Biochemist: The target is a carboxypeptidase regulatory-like domain-containing protein from Blastopirellula, possibly a single domain of it: MPKTNFTNRKPLCSAARSSLWVCGLLAFAGCGGSTYDVAPVKGQVTLDGEPIPQTSVMFLPDSGRPAVAITDEQGNYELAYTRDSRGAPPGIYRVEISTAALLSFPKPSDEKFPARYNTETELVYEVKDEINLIDFHLQKK

The starting minibinder is: NILDEIEELIVELIDEYRGPPSLQRRAYRKFMVFFLSNDFDKLKEDVKEFEKKSKGVDSEKVKRLLELIEEQ

A model of the two together, with the target as the first chain:
Amino acid sequence: MPKTNFTNRKPLCSAARSSLWVCGLLAFAGCGGSTYDVAPVKGQVTLDGEPIPQTSVMFLPDSGRPAVAITDEQGNYELAYTRDSRGAPPGIYRVEISTAALLSFPKPSDEKFPARYNTETELVYEVKDEINLIDFHLQKK
Amino acid sequence: NILDEIEELIVELIDEYRGPPSLQRRAYRKFMVFFLSNDFDKLKEDVKEFEKKSKGVDSEKVKRLLELIEEQ
């Protein structure tokens, strides 16, 4: 079998940068650091019709890194994958929604959501390679 | 900058973990919540819990991570 050399398979972000910079420098604008192929995911969390602020929204994949958000004062969220990447990779996710997960020393009364939405979650959603608007209109009972 | 070092160590520790996938997923959840809340006291507790539950984790990386957290 012939030997194969993959030296030309390296990302050539410097090549794009070189066309903009005569020096052939490593500095670039089009190549982010920790680049992840994520799709935006946002929506609202309500419980019995009431928007719930300060709620953890966790998208759990079968394998790999989850994506997380915290709801704002209107119950709105936008997933983050890293400190600098917003969204989640396309795929199927189990979703956990919990107020207690944000607290260092939670009491049982700190959890507003039934276990079927967090520790025993029944929520399953697909993240598509597009902007995903996913609302969680949940019920206490 | 120091937050970048903390994130890199956390991700490396979790990605290097070769134990049950369920423990790895719980660790991701807790550390991603930290990145949204910046609660260093909780992060310290979560790192110690991960080390205790994860046999064979890189003790030197854990020690370095805890040192960086203590500087905050």

Structural biologist: Every structure and outcome here is a computed prediction, and none has been checked by experiment.

Biochemist: What does V33I+S37F do in the binder's second helix?

Structural biologist: Val33 only grazes the target's Leu102, and Ser37 has no steady partner. Predicted affinity rises sharply, making this the incumbent. The pose shifts: Ile33 packs against target Ser56, Val68, Ala69, Ile70 and Leu102, and Phe37 against Ala69, Ile70 and Ala80. Together, the larger side chains probably cover this hydrophobic patch better.

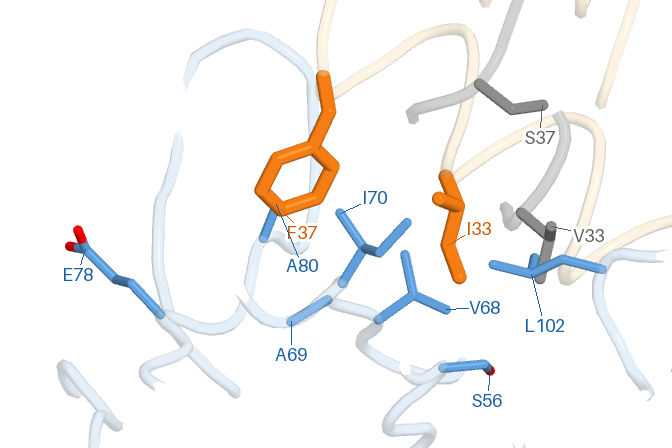
V33I+S37F near target Val68, Ile70, Ala80 and Leu102, with old side chains gray, new ones orange and target residues blue. Each close-up shows one of several predicted models, with close polar atoms joined by dashes; only those that persist from model to model count as bonds in the text.

Biochemist: And Y28I, in the same helix?

Structural biologist: Tyr28 hydrogen-bonds to target Arg65 and rests on Pro66. The variant scores above the incumbent and replaces it. Ile28 makes no lasting contact, but the binder moves, bringing its Glu7 against Arg65, its Ile14 against Pro66 and its Arg26 into a salt bridge with Glu96. Removing the ring may allow a better seating.

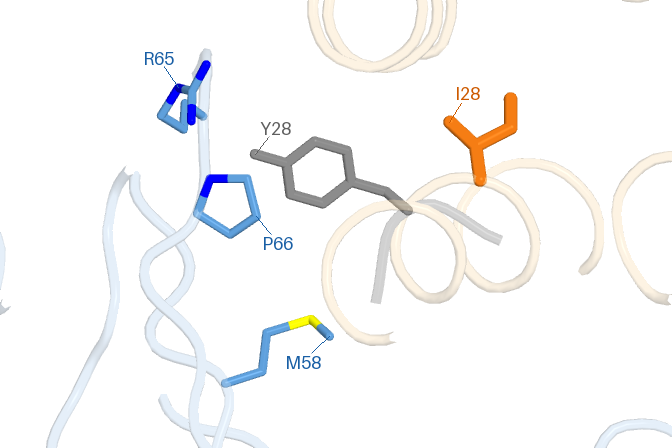
Y28I beside target Met58, Arg65 and Pro66.

Biochemist: What about F34R+F35D?

Structural biologist: Phe34 lies on the target's Leu102 and Phe35 on its Arg83. Predicted binding is much weaker. Arg34 hydrogen-bonds to the Leu102 backbone and Asp35 pairs with Arg83, but the pose shifts and the Arg26 bridge breaks. The new polar contacts apparently cannot replace aromatic packing.

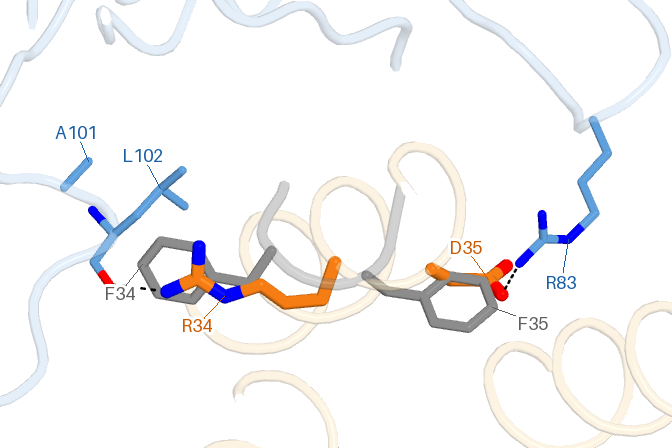
F34R+F35D with target Arg83, Ala101 and Leu102.

Biochemist: How does the reversal I33V fare?

Structural biologist: Ile33 touches target Ser56, Met58, Val68, Ile70 and Leu102. The variant scores about level, so the incumbent stays. Valine keeps Val68 and Ile70, which seems sufficient and hints that Phe37 supplied much of the earlier gain.

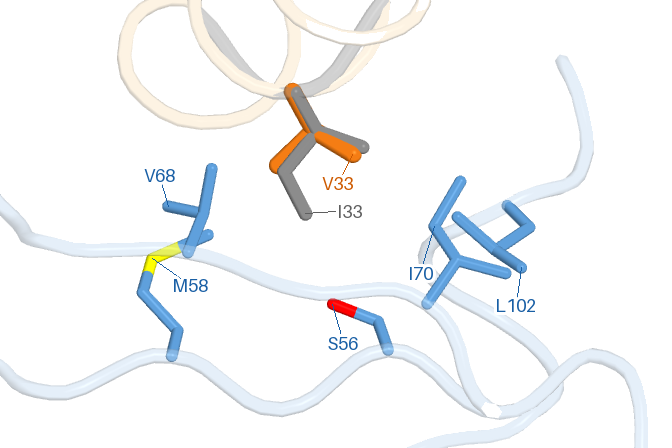
I33V among target Ser56, Met58, Val68, Ile70 and Leu102.

Biochemist: What happens with K42I+E45P, in the third helix?

Structural biologist: Lys42 hydrogen-bonds to the target's Leu102 backbone, while Glu45 bonds to Ser104 and packs there and on Phe105. The variant underperforms in silico. Both replacements merely brush that loop. Isoleucine cannot make lysine's bond, and proline may distort the helix.

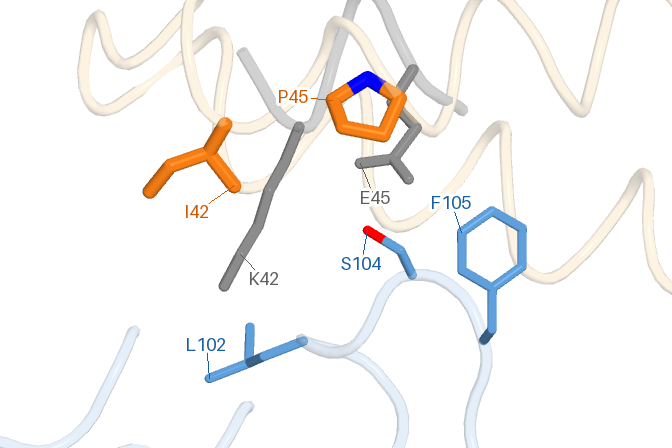
K42I+E45P beside target Leu102, Ser104 and Phe105.

Biochemist: And I33V+F35R?

Structural biologist: Ile33 sits on the target's Val68 and Ile70 patch, and Phe35 on Arg83. By the model, this variant is far less likely to bind, and no reliable pose emerges. Since I33V alone changes little, suspicion falls on Arg35, which swaps a ring for a positive charge beside Arg83.

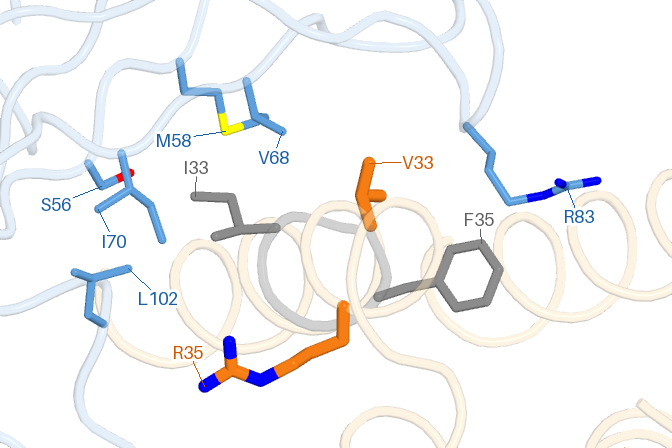
I33V+F35R with target Val68, Ile70, Arg83 and Leu102.

Biochemist: What comes of E7I+R29M?

Structural biologist: Glu7, in the first helix, forms a salt bridge with target Arg65, and Arg29 packs on Met58 and Leu60. Predicted affinity falls steeply. Both replacements keep that packing, but the Arg65 bridge goes, as does the one from binder Arg26 to Glu96. Lost charge pairing is a plausible cause, though the mutations aren't separated.

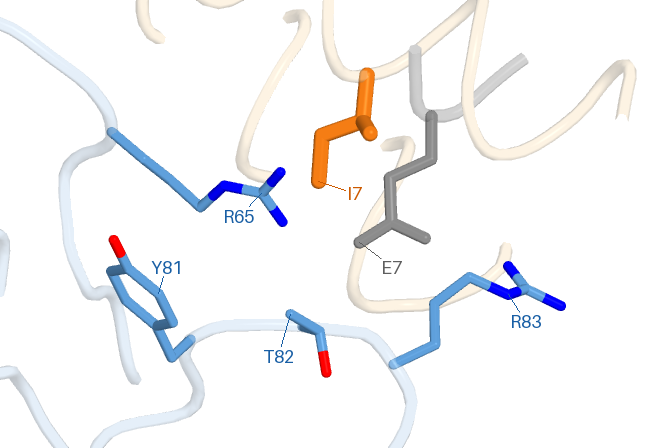
E7I near target Arg65 and Arg83.

Biochemist: What about I14T alone?

Structural biologist: Ile14 rests on the target's Pro66. This variant scores below the incumbent. Threonine only skims Gly64 and Pro66, probably being too small and polar to cover that loop.

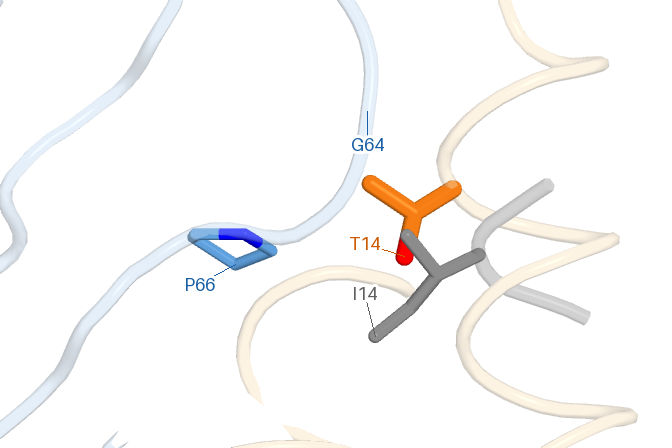
I14T beside target Gly64 and Pro66.

Biochemist: And E7R+D46Q?

Structural biologist: Glu7 pairs with target Arg65, and Asp46, in the third helix, hydrogen-bonds to Ser104. The variant underperforms badly in silico. The pose shifts and neither new residue finds a steady partner. Arg65 may repel Arg7, but the lost Ser104 bond could also matter.

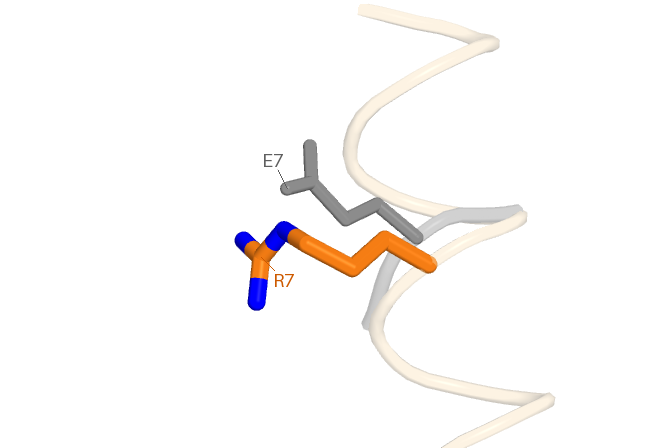
E7R, with the old binder laid onto the new pose and no target residue close enough to draw.

Biochemist: How about F37I+E45F?

Structural biologist: Phe37 spans target Val68, Ala69, Ile70 and Ala80, while Glu45 meets Ser104 and Phe105. Predicted binding is weaker. Phe45 keeps the packing without the hydrogen bond, and Ile37 reaches only Ile70. The shrunken coverage at 37 looks the likelier cost.

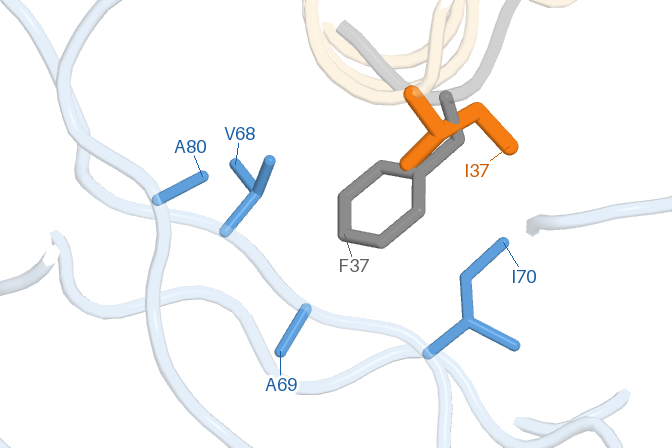
F37I against target Val68, Ala69, Ile70 and Ala80.

Biochemist: What does E7I+L36F give?

Structural biologist: Glu7 bridges to target Arg65, and Leu36 nestles against Ala80, Thr82 and Arg83. The variant scores far below the incumbent, with no trustworthy pose. The acid is gone and phenylalanine may crowd leucine's site, so either could be responsible.

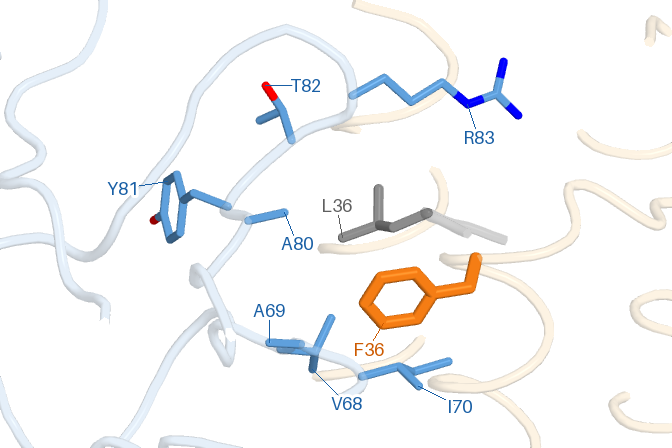
L36F near target Ala80, Thr82 and Arg83.

Biochemist: And R25I+E45K?

Structural biologist: Arg25, in the second helix, has no stable contact, and Glu45 bonds to target Ser104 and touches Phe105. The variant outperforms the incumbent in silico and takes its place. Ile25 also lacks a partner, and Lys45 retains only the Phe105 packing, so the Ser104 bond seems dispensable. The contacts don't explain the gain.

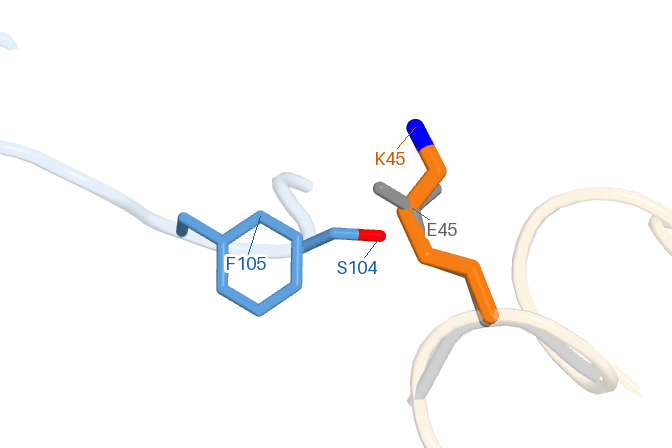
E45K beside target Ser104 and Phe105.

Biochemist: What about K30F, in the second helix?

Structural biologist: Lys30 packs on the target's Ala101 and hydrogen-bonds to its Leu103 backbone. Predicted affinity falls a long way. The binder adopts a different pose, with Phe30 making no steady contact. A ring cannot donate that bond, which probably helps position the helix.

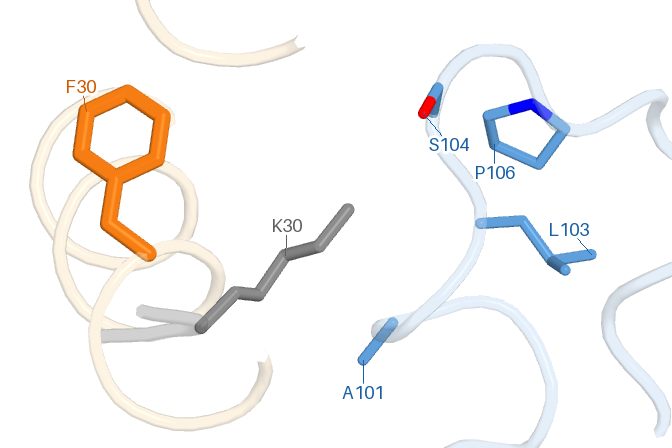
K30F near target Ala101 and Leu103.

Biochemist: How does D4Y+E7K fare?

Structural biologist: Asp4 forms a salt bridge with target Arg83, and in this incumbent Glu7 pairs with both Arg65 and Arg83. The variant is much less likely to bind, by the model, which finds no dependable pose. Removing both acids and adding a lysine plausibly turns attraction into repulsion.

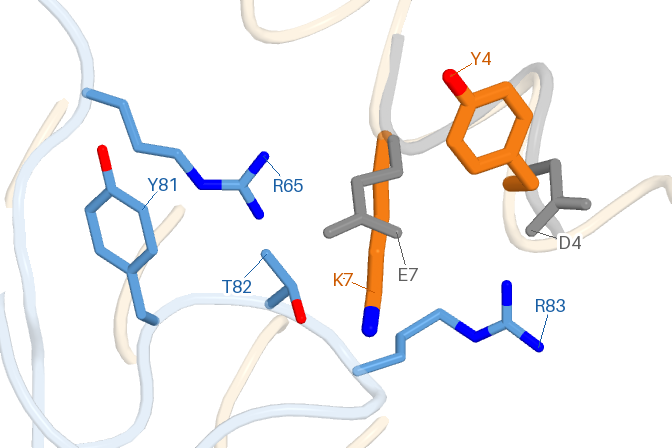
D4Y+E7K near target Arg65 and Arg83, with the variant laid onto the earlier design's pose.

Biochemist: And E7K+F37N?

Structural biologist: Glu7 holds those same target arginines, and Phe37 covers the patch from Val68 to Ile70, plus Ala80. Predicted binding is far weaker, and the binder's placement is uncertain. Either the reversed charge or a small polar group on hydrophobic surface could account for it.

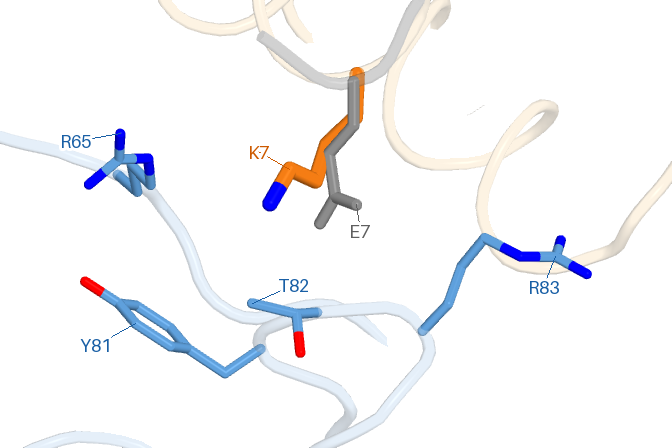
E7K facing target Arg65 and Arg83.

Biochemist: What happens with K30L+N38K?

Structural biologist: Lys30 contacts target Ala101 and the Leu103 backbone, while Asn38, in a binder loop, has no regular partner. The variant scores far below the incumbent. In a different pose, Leu30 loses those contacts and Lys38 lies near the like-charged Arg83. This echoes K30F, though repulsion may add to the cost.

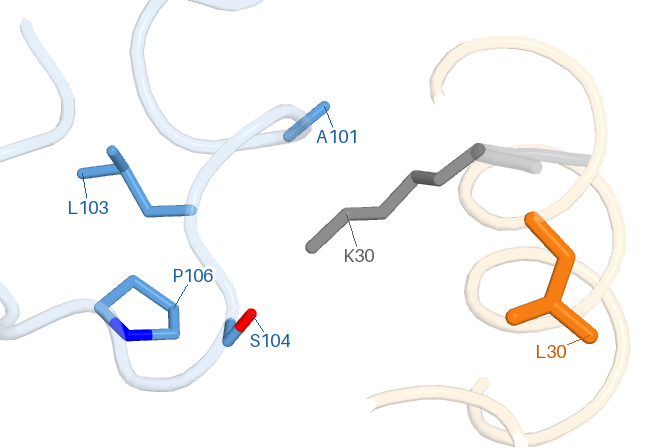
K30L near target Ala101 and Leu103.

Biochemist: What about D4P+D15P, both in the first helix?

Structural biologist: Asp4 pairs with target Arg83, and Asp15 just brushes Gly64 and Arg65. Predicted affinity falls. Neither proline holds a contact, and both the missing salt bridge and helix strain may contribute.

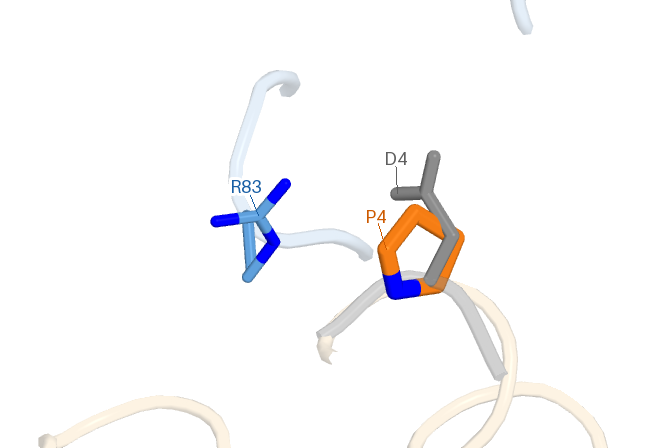
D4P beside target Arg83.

Biochemist: And I14V+E49D?

Structural biologist: Ile14 now packs on target Gly64, and Glu49, in the third helix, on Phe105. The variant underperforms by a wide margin in silico. Val14 touches Pro66, Asp49 still meets Phe105, and binder Met32 loses Arg65. Shorter side chains may fit less snugly, but the contacts hardly explain so large a drop.

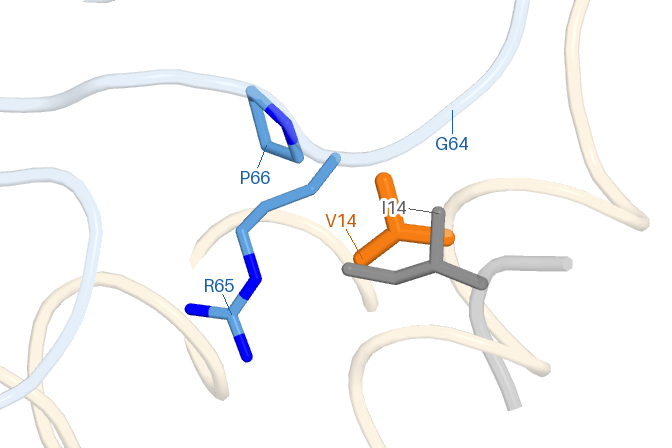
I14V near target Gly64, Arg65 and Pro66.

Biochemist: Which design comes out best overall?

Structural biologist: The one carrying R25I+Y28I+V33I+S37F+E45K, which scores far above the start and has a confidently predicted interface: NILDEIEELIVELIDEYRGPPSLQIRAIRKFMIFFLFNDFDKLKKDVKEFEKKSKGVDSEKVKRLLELIEEQ

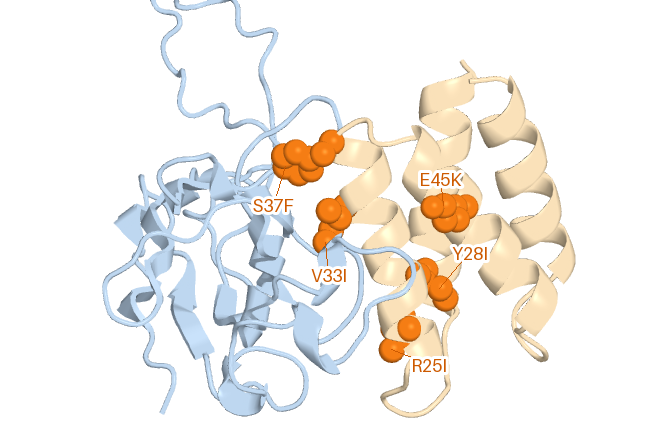
The final complex, target pale blue and binder pale orange, with side chains that differ from the start as orange spheres.

Biochemist: So what does this target want from a binder?

Structural biologist: The predictions favor a hydrophobic second helix: an aromatic at 37 and isoleucine or valine at 33 over the target's Val68 and Ile70, flanked by Phe34 on Leu102, Phe35 on Arg83 and Leu36 on Ala80. Around that core, they favor Lys30 for the target's Leu103 backbone, Arg26 for its Glu96, isoleucine at 14 by its Gly64 loop, and isoleucine over tyrosine at 28.

They also favor acids at binder positions 4 and 7, facing Arg83 and Arg65, although those are only ever mutated alongside other residues. With the same caveat, Lys42, Asp46 and Glu49 seem worth keeping along the target loop from Leu102 to Phe105. The models argue against positive charges facing those arginines, charged replacements for the interface phenylalanines, hydrophobic side chains at 30 and prolines in the helices.